A minibinder for a Deinococcus acyl-CoA thioesterase

The target is an acyl-CoA thioesterase from Deinococcus, a type of enzyme that cleaves acyl groups from coenzyme A. The site is an exposed edge of its β-sheet, with a helix and loops alongside.

Target sequence: MTPPLAALDFSGAHWCDIQLRFSDTDQMGHINNAAYAVFLESARLALTASVGLSGLKVVLARLELDYRREVKLGQQVQVATVVTGLGGSSWSYASRILADGEVALEARSVQVQVGPDMRPRPLSESTRTALSTYLARELTGAAP

Starting binder, 88 residues: MSAAQRRVLAILRDFVAAQRGFLAAARRLEFAQPRDADGNPALVAEIVVRLYEAGRRFVARVDLYADGSYRVVSLTDRPFTDEERRAR

Computed backbone of the complex, before any changes:
Amino acid sequence: MTPPLAALDFSGAHWCDIQLRFSDTDQMGHINNAAYAVFLESARLALTASVGLSGLKVVLARLELDYRREVKLGQQVQVATVVTGLGGSSWSYASRILADGEVALEARSVQVQVGPDMRPRPLSESTRTALSTYLARELTGAAP
Amino acid sequence: MSAAQRRVLAILRDFVAAQRGFLAAARRLEFAQPRDADGNPALVAEIVVRLYEAGRRFVARVDLYADGSYRVVSLTDRPFTDEERRAR
Repeated sequence: MTPPLAALDFSGAHWCDIQLRFSDTDQMGHINNAAYAVFLESARLALTASVGLSGLKVVLARLELDYRREVKLGQQVQVATVVTGLGGSSWSYASRILADGEVALEARSVQVQVGPDMRPRPLSESTRTALSTYLARELTGAAP
Repeated sequence: MSAAQRRVLAILRDFVAAQRGFLAAARRLEFAQPRDADGNPALVAEIVVRLYEAGRRFVARVDLYADGSYRVVSLTDRPFTDEERRAR
């Protein structure tokens, strides 16, 4: 039911470079599973900052993670993120963590804007416009 | 508990820790409300993890409360379907 991320157009993605640290690794030099969530969060915060949305109060309501390959200390790590949908109080991202240019992890997430009561708050039109900067479409035809 | 289950539990703890940072910040900014009188969660989250090396899919449901506490309501898993195995 969940379409693969290969069906999404990442050509206009937001890119975030990740600096790996020893604290991100296990004894074998592989990146801890926990670090990937931090990398994704860093990339999401960078994206919202890049479009003037640093002040939003946001929680994740859904997260899907496809751990495809391990990442090792010394690799160049980047996160590519696109917006895949806008709801009333929510929006969706699709993300790829790349290690030396190869996809190591793919993610989908749903963010909900919340107020101080932790209840959903509608997105303003300016917020919608800002998030649309990175809106991606599904690739059609030969590439599904 | 299997190694794959331990890996997923670690991922869940970090996902929740990221949310707790937000909840703590919201309380400091006077945005947070007390947990309601019935003890209902402020947010119900769903986390899906596919571990391709292990060939297993996990689904977790997590209740997040306004006071920064949380509860893992369920964690279930299954092996990959044939389709999932081919998507590697």

The binder's first strand pairs with the sheet edge from target Ala61 to Tyr67. Its first helix lies beside this pairing, and the loop between helix and strand reaches target Pro116 to Met118. Every structure here is modelled, and every verdict on binding is a prediction from that model, not a measurement. Each design is built on and compared with the baseline, the best design so far.

1. What does Ala32→Trp/Leu51→Val do for the binder? The predicted effect is negative. In the binder's loop, Ala32 makes a backbone hydrogen bond with target Pro116; tryptophan gives this up and rests against target Asp117 and Met118. On the strand, Val51 meets target Tyr67 as leucine does. The bulky ring may displace the loop, though the replacements are not tested separately. The starting binder remains the baseline.

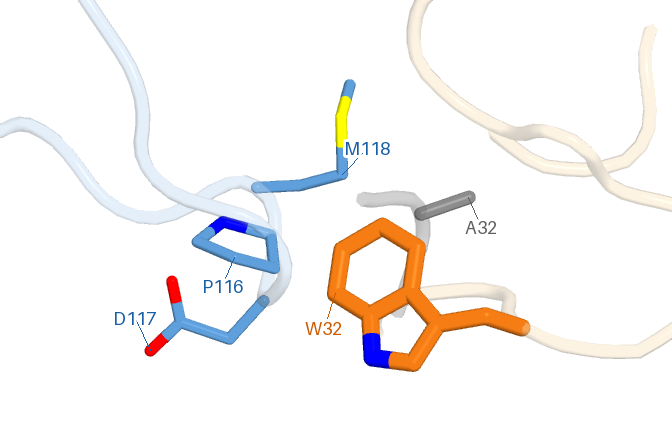
Ala32→Trp near target Pro116, Asp117 and Met118, with the old binder laid onto the new pose, the old side chain gray, the new one orange and target residues blue. The close-ups each come from a single predicted structure, whose polar contacts are dashed; the text follows the consensus of the predictions, so the two can differ.

2. How does Leu43→Tyr/Leu51→Val compare? It scores about level with the baseline and is set aside. Tyr43, in the binder's loop, keeps leucine's contact with target Val59 and adds Ala61, while Val51 only grazes target Tyr67. Since valine is tolerated here, tryptophan looks the likelier culprit in the previous design, unless tyrosine is masking a loss.

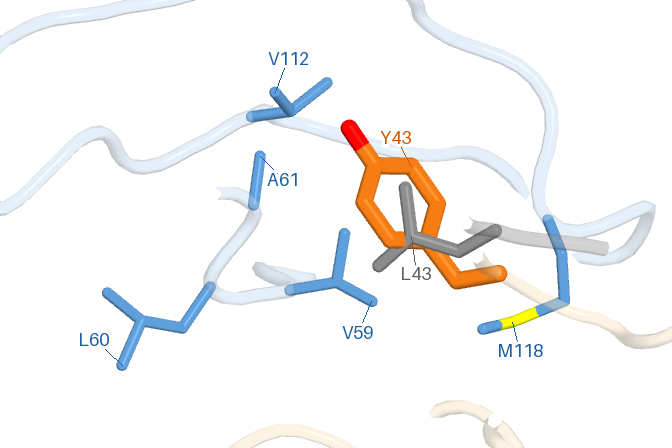
Leu43→Tyr near target Val59, Leu60 and Ala61.

3. What follows from Val44→Ile/Ile47→Glu, both on the binder's strand? Predicted affinity is essentially unchanged, and so the baseline stays. Position 44 only brushes the target with either side chain. Glu47 loses most of isoleucine's contact with target Leu63. Meanwhile the binder's helix trades contacts: Asp14 gains a hydrogen bond to target Asn33, and Phe22 leaves target Val59 and Met118. Gains and losses may roughly cancel.

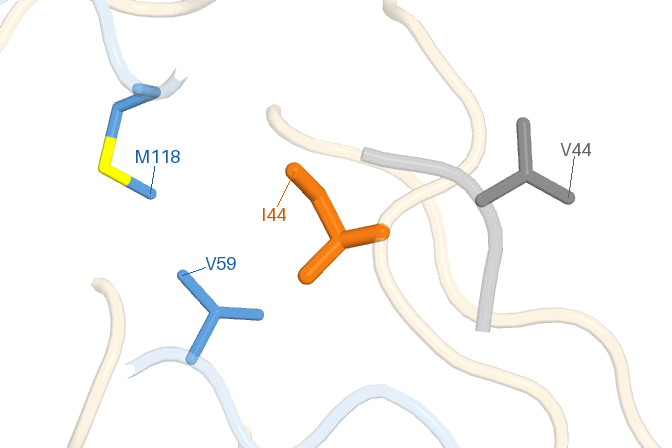
Val44→Ile with target Val59 and Met118.

4. And Ala45→Gln on its own? Predicted affinity increases. Alanine, early in the binder's strand, touches only target Ala61. Glutamine also reaches target Leu60 and hydrogen-bonds to its backbone, while binder Gln19 gives up its own bond there. A long side chain ending in an amide plausibly suits the exposed backbone of a sheet edge. Binder Asp14 also gains a hydrogen bond to target Asn33. Gln45 joins the baseline.

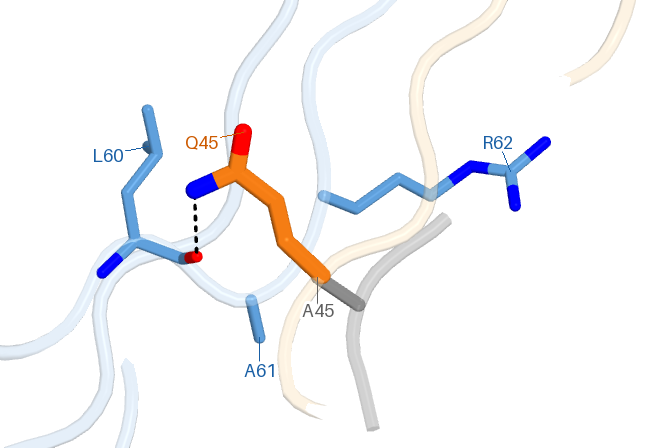
Ala45→Gln beside target Leu60, Ala61 and Arg62.

5. Where does Asp14→Leu/Val48→His land? It scores below the baseline and is dropped. On the binder's helix, Leu14 still touches target Ala34, but its nonpolar side chain cannot make aspartate's hydrogen bond to target Asn33. His48 preserves the backbone pairing with target Leu63 and Leu65 and adds a hydrogen bond to Arg62. The cost could lie at either position; an extra hydrogen bond does not guarantee a better design.

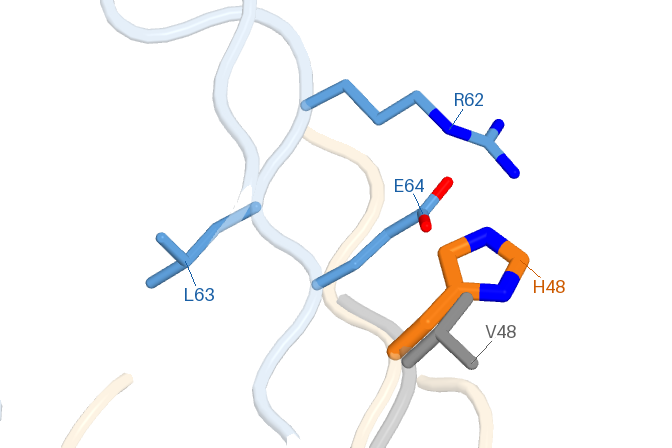
Val48→His beside target Arg62, Leu63 and Glu64.

6. What happens with Gln45→Leu/Leu51→Asp? This design underperforms in silico. Leu45 still lies against target Leu60 and Ala61 but has no amide to bond with the backbone. Asp51, like the leucine before it, hardly meets target Tyr67. The whole binder shifts, breaking the bond from its Asp14 to target Asn33 and bringing its Glu53 near target Glu70. Lost hydrogen bonds and repulsion between the acids may both contribute. Neither replacement is kept.

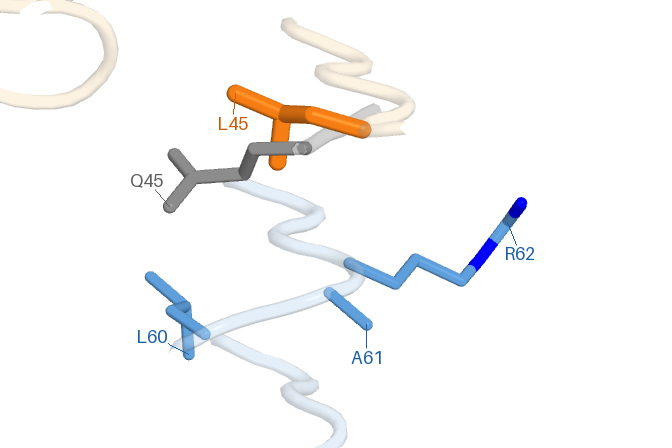
Gln45→Leu beside target Leu60, Ala61 and Arg62.

7. What of Ala18→Val/Phe22→Arg, both in the binder's helix? The predicted effect is positive. Alanine scarcely reaches target Ala37, whereas valine sits against both Ala34 and Ala37 on the target's helix. Phe22 by now only skims the target, and arginine forms a salt bridge with target Glu41. Each replacement appears to match its surroundings, one nonpolar and one charged, so neither can take sole credit. Both enter the baseline.

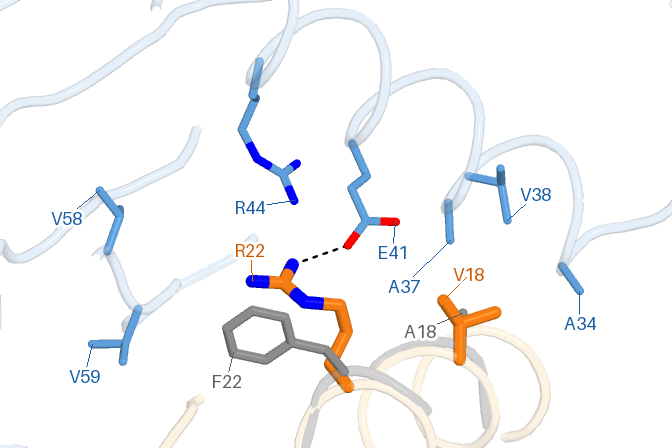
Ala18→Val/Phe22→Arg with target Ala34, Ala37, Val38 and Glu41.

8. How does the binder take Glu46→Tyr/Val49→Glu? Predicted affinity decreases sharply, and the baseline stands. Glu46 pairs its backbone with target Ala61 and Leu63 and forms a salt bridge with Arg62, while Val49 leans on target Tyr67. The new design cannot be placed reliably on the target, so its contacts are unknown. Removing a salt bridge while putting a charge into a nonpolar contact may undermine the strand pairing.

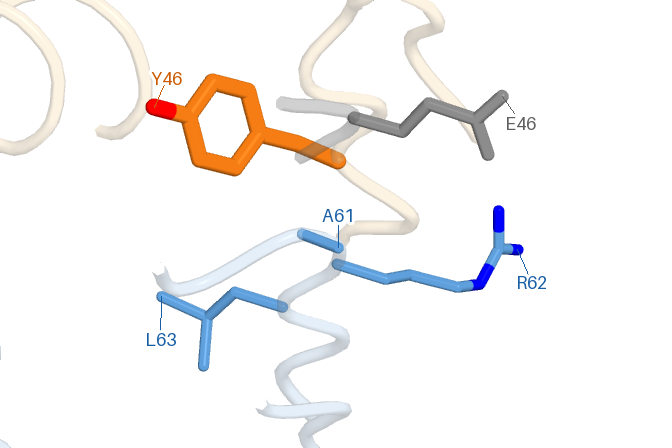
Glu46→Tyr, laid onto the earlier design's pose, near target Ala61, Arg62 and Leu63.

9. What comes of Glu30→Gln/Ala32→Met in the binder's loop? The predicted effect is neutral, and neither is retained. Position 30 loses a marginal contact with target Pro116. Met32 keeps alanine's contact with target Asp117 but loses the backbone hydrogen bond to Pro116. That bond seems dispensable here, so its loss alone may not explain the earlier result with tryptophan.

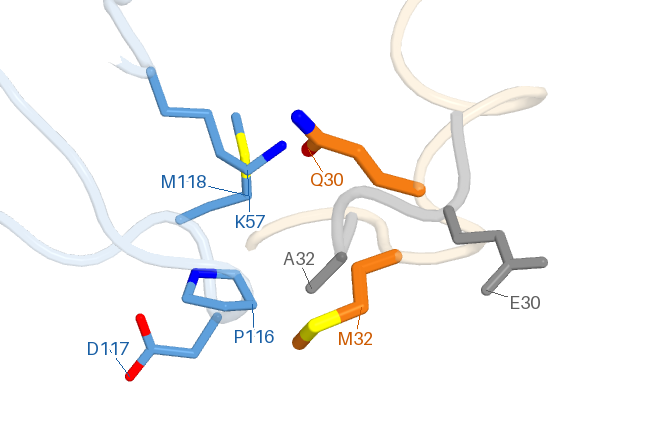
Glu30→Gln/Ala32→Met near target Lys57, Pro116, Asp117 and Met118.

10. What would you expect from Asp14→Gln/Val48→Tyr? It scores far below the baseline and is discarded. In place of aspartate's bond to target Asn33, Gln14 hydrogen-bonds to the backbone of Asn33 and Ala34. Tyr48 keeps the strand pairing and adds a hydrogen bond to target Arg62. These contacts do not explain the loss. As in design 5, an acid leaves position 14 and a ring arrives at 48, and either could be responsible.

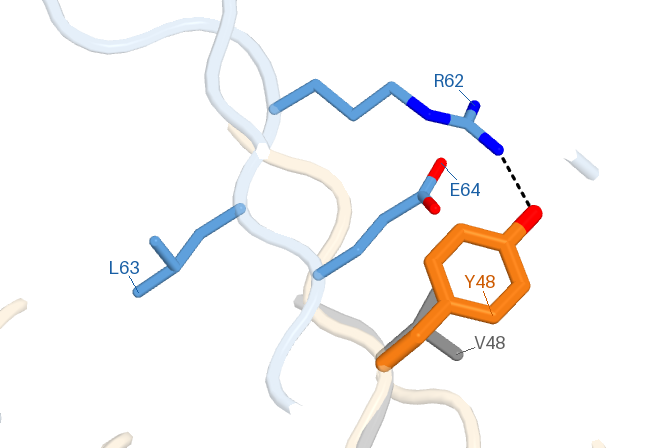
Val48→Tyr beside target Arg62, Leu63 and Glu64.

11. How does Arg7→Tyr/Phe15→Met fare in the binder's helix? It performs much like the baseline in silico. Tyr7 gives up arginine's salt bridge with target Glu70 for a faint touch on Asn33. Met15 keeps phenylalanine's contacts with target Asn33, Ala37 and Leu65 but loses Tyr36, Leu63 and Tyr67. The ring may contribute less than its broad footprint suggests. The baseline is unchanged.

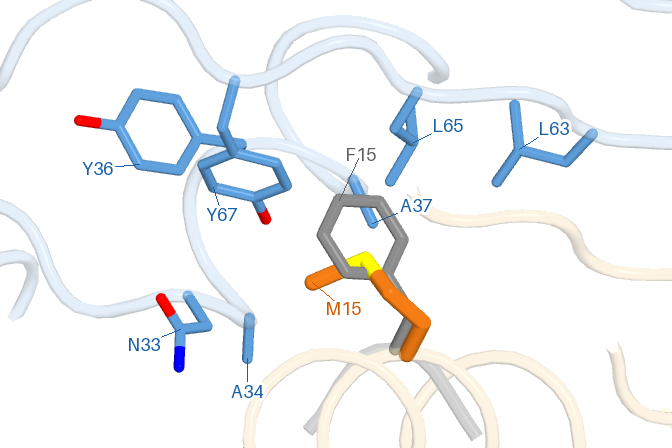
Phe15→Met among target Asn33, Tyr36, Ala37, Leu63, Leu65 and Tyr67.

12. What about Glu46→Pro/Val49→Ile on the strand? The predicted effect is strongly negative, and both are left behind. No dependable bound arrangement emerges. Proline lacks the backbone NH used in strand pairing, as well as glutamate's charge for target Arg62, so it is a likelier cause than slightly enlarging the valine that meets target Tyr67. Both designs that remove Glu46 fare very poorly, although both also alter position 49.

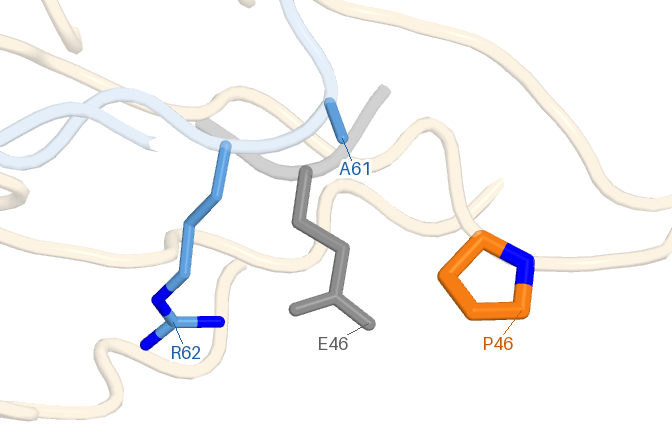
Glu46→Pro, laid onto the earlier design's pose, near target Ala61 and Arg62.

13. Where does Arg7→Lys/Ala26→Leu leave the binder? It outperforms the baseline in silico. Near the start of the helix, lysine preserves arginine's salt bridge with target Glu70. At the far end, where alanine has no consistent contact, leucine reaches target Met118. This new meeting of hydrophobic side chains is the more evident explanation, but it is not isolated. Both replacements are carried forward.

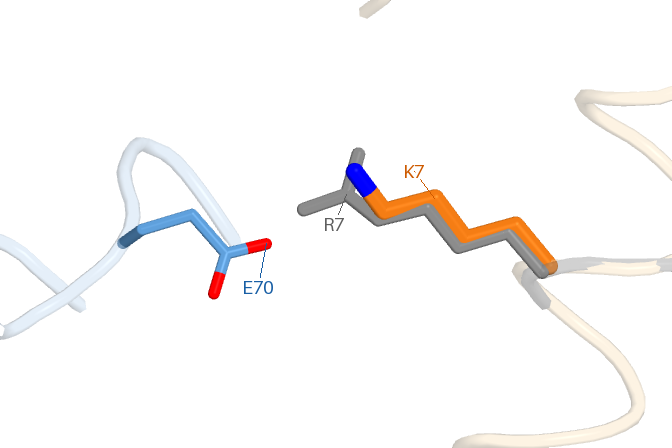
Arg7→Lys with target Glu70.

14. What does Gln45→Leu/Leu51→Asp do on this newer baseline? Predicted affinity decreases steeply. Leu45 loses both the hydrogen bond and the packing with target Leu60, keeping only Ala61, and position 51 remains at the fringe of target Tyr67. Binder Asp14 again parts from target Asn33. Aspartate is also generally a poor strand former, so it might do harm without much direct contact. The pair is dropped again.

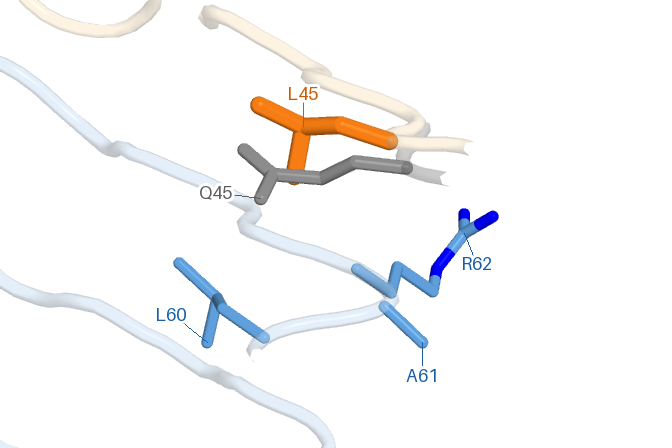
Gln45→Leu with target Leu60, Ala61 and Arg62.

15. And Phe31→Tyr/Gln45→Gly? Predicted affinity holds about steady, and the baseline stays. Gly45 loses the hydrogen bond to target Leu60 and nearly all its packing. In the loop, Tyr31 keeps phenylalanine's contacts and adds target Val114, while binder Gln19 comes to rest on target Leu60. These gains may compensate. Evidently the Gln45 bond can be spared, which suggests that its loss is not the whole story in designs 6 and 14.

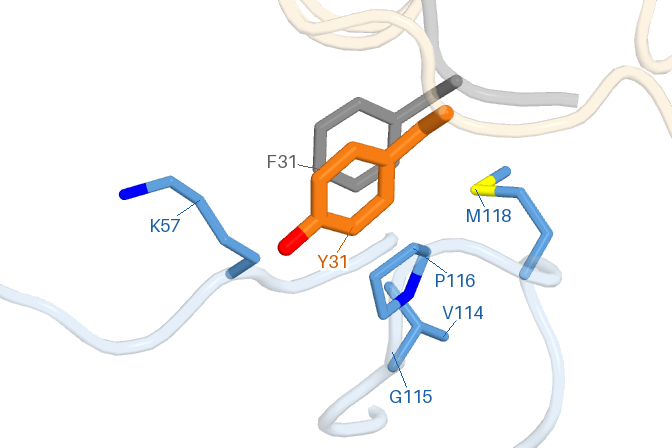
Phe31→Tyr among target Lys57, Val114, Gly115, Pro116 and Met118.

16. What results from Leu12→Ala/Phe15→Val in the helix? The design scores above the baseline and replaces it. Position 12 has no lasting contact with the target in either form. Phe15 touches target Tyr36, Ala37, Leu63, Leu65 and Tyr67, whereas valine keeps only Leu65. Binder Val18 gains target Val38, and Asp14 loses its hydrogen bond to target Asn33. The contacts do not readily explain the improvement; perhaps smaller side chains let the helix settle more comfortably.

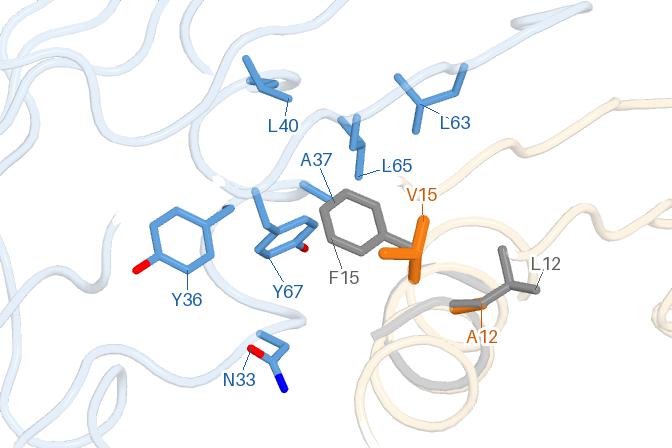
Leu12→Ala/Phe15→Val with target Tyr36, Ala37, Leu63, Leu65 and Tyr67.

Design 16 is the best overall, scoring far above the start with a confidently modelled interface. It carries Arg7→Lys/Leu12→Ala/Phe15→Val/Ala18→Val/Phe22→Arg/Ala26→Leu/Ala45→Gln.

Final sequence: MSAAQRKVLAIARDVVAVQRGRLAALRRLEFAQPRDADGNPALVQEIVVRLYEAGRRFVARVDLYADGSYRVVSLTDRPFTDEERRAR

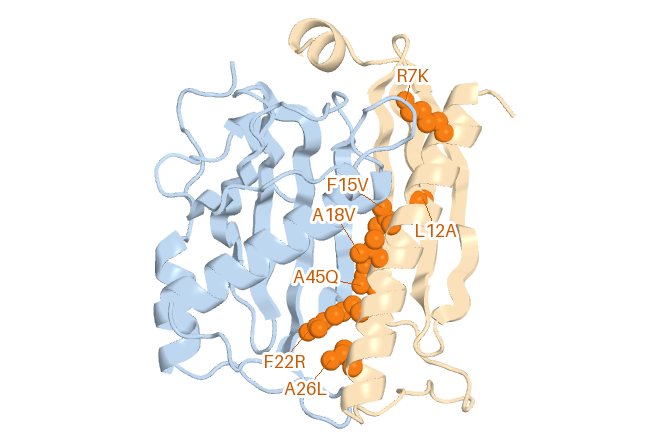
The whole final complex, with the target pale blue, the binder pale orange and side chains that differ from the start as orange spheres.

So what does this target want from a binder? The predictions favor a strand whose backbone pairs with the sheet edge through binder positions 46, 48, 50 and 52. Its charges complement the target's: Glu46 faces target Arg62, and Arg50 faces target Glu64 and Asp66. Val49 gives target Tyr67 a nonpolar partner. Gln45, bonded to the backbone of target Leu60, is the only replacement shown to help by itself, though glycine is tolerated there alongside Tyr31.

Along the binder's helix, the predictions favor compact nonpolar side chains at 15 and 18, leucine at 26 against target Met118, and retaining Asp14. A positive residue at 7 pairs with target Glu70 but appears optional. Arg22 arrives in a favorable pair, yet its salt bridge with target Glu41 is absent from the final model. In the loop, an aromatic ring at 31 covers target Lys57 and Pro116.

The predictions disfavor replacing binder Glu46 and Val49 together, losing Asp14 while putting a ring at 48, combining Leu45 with Asp51, and probably tryptophan at 32. They favor an intact strand pairing and side chains that fit their surroundings over simply adding contacts.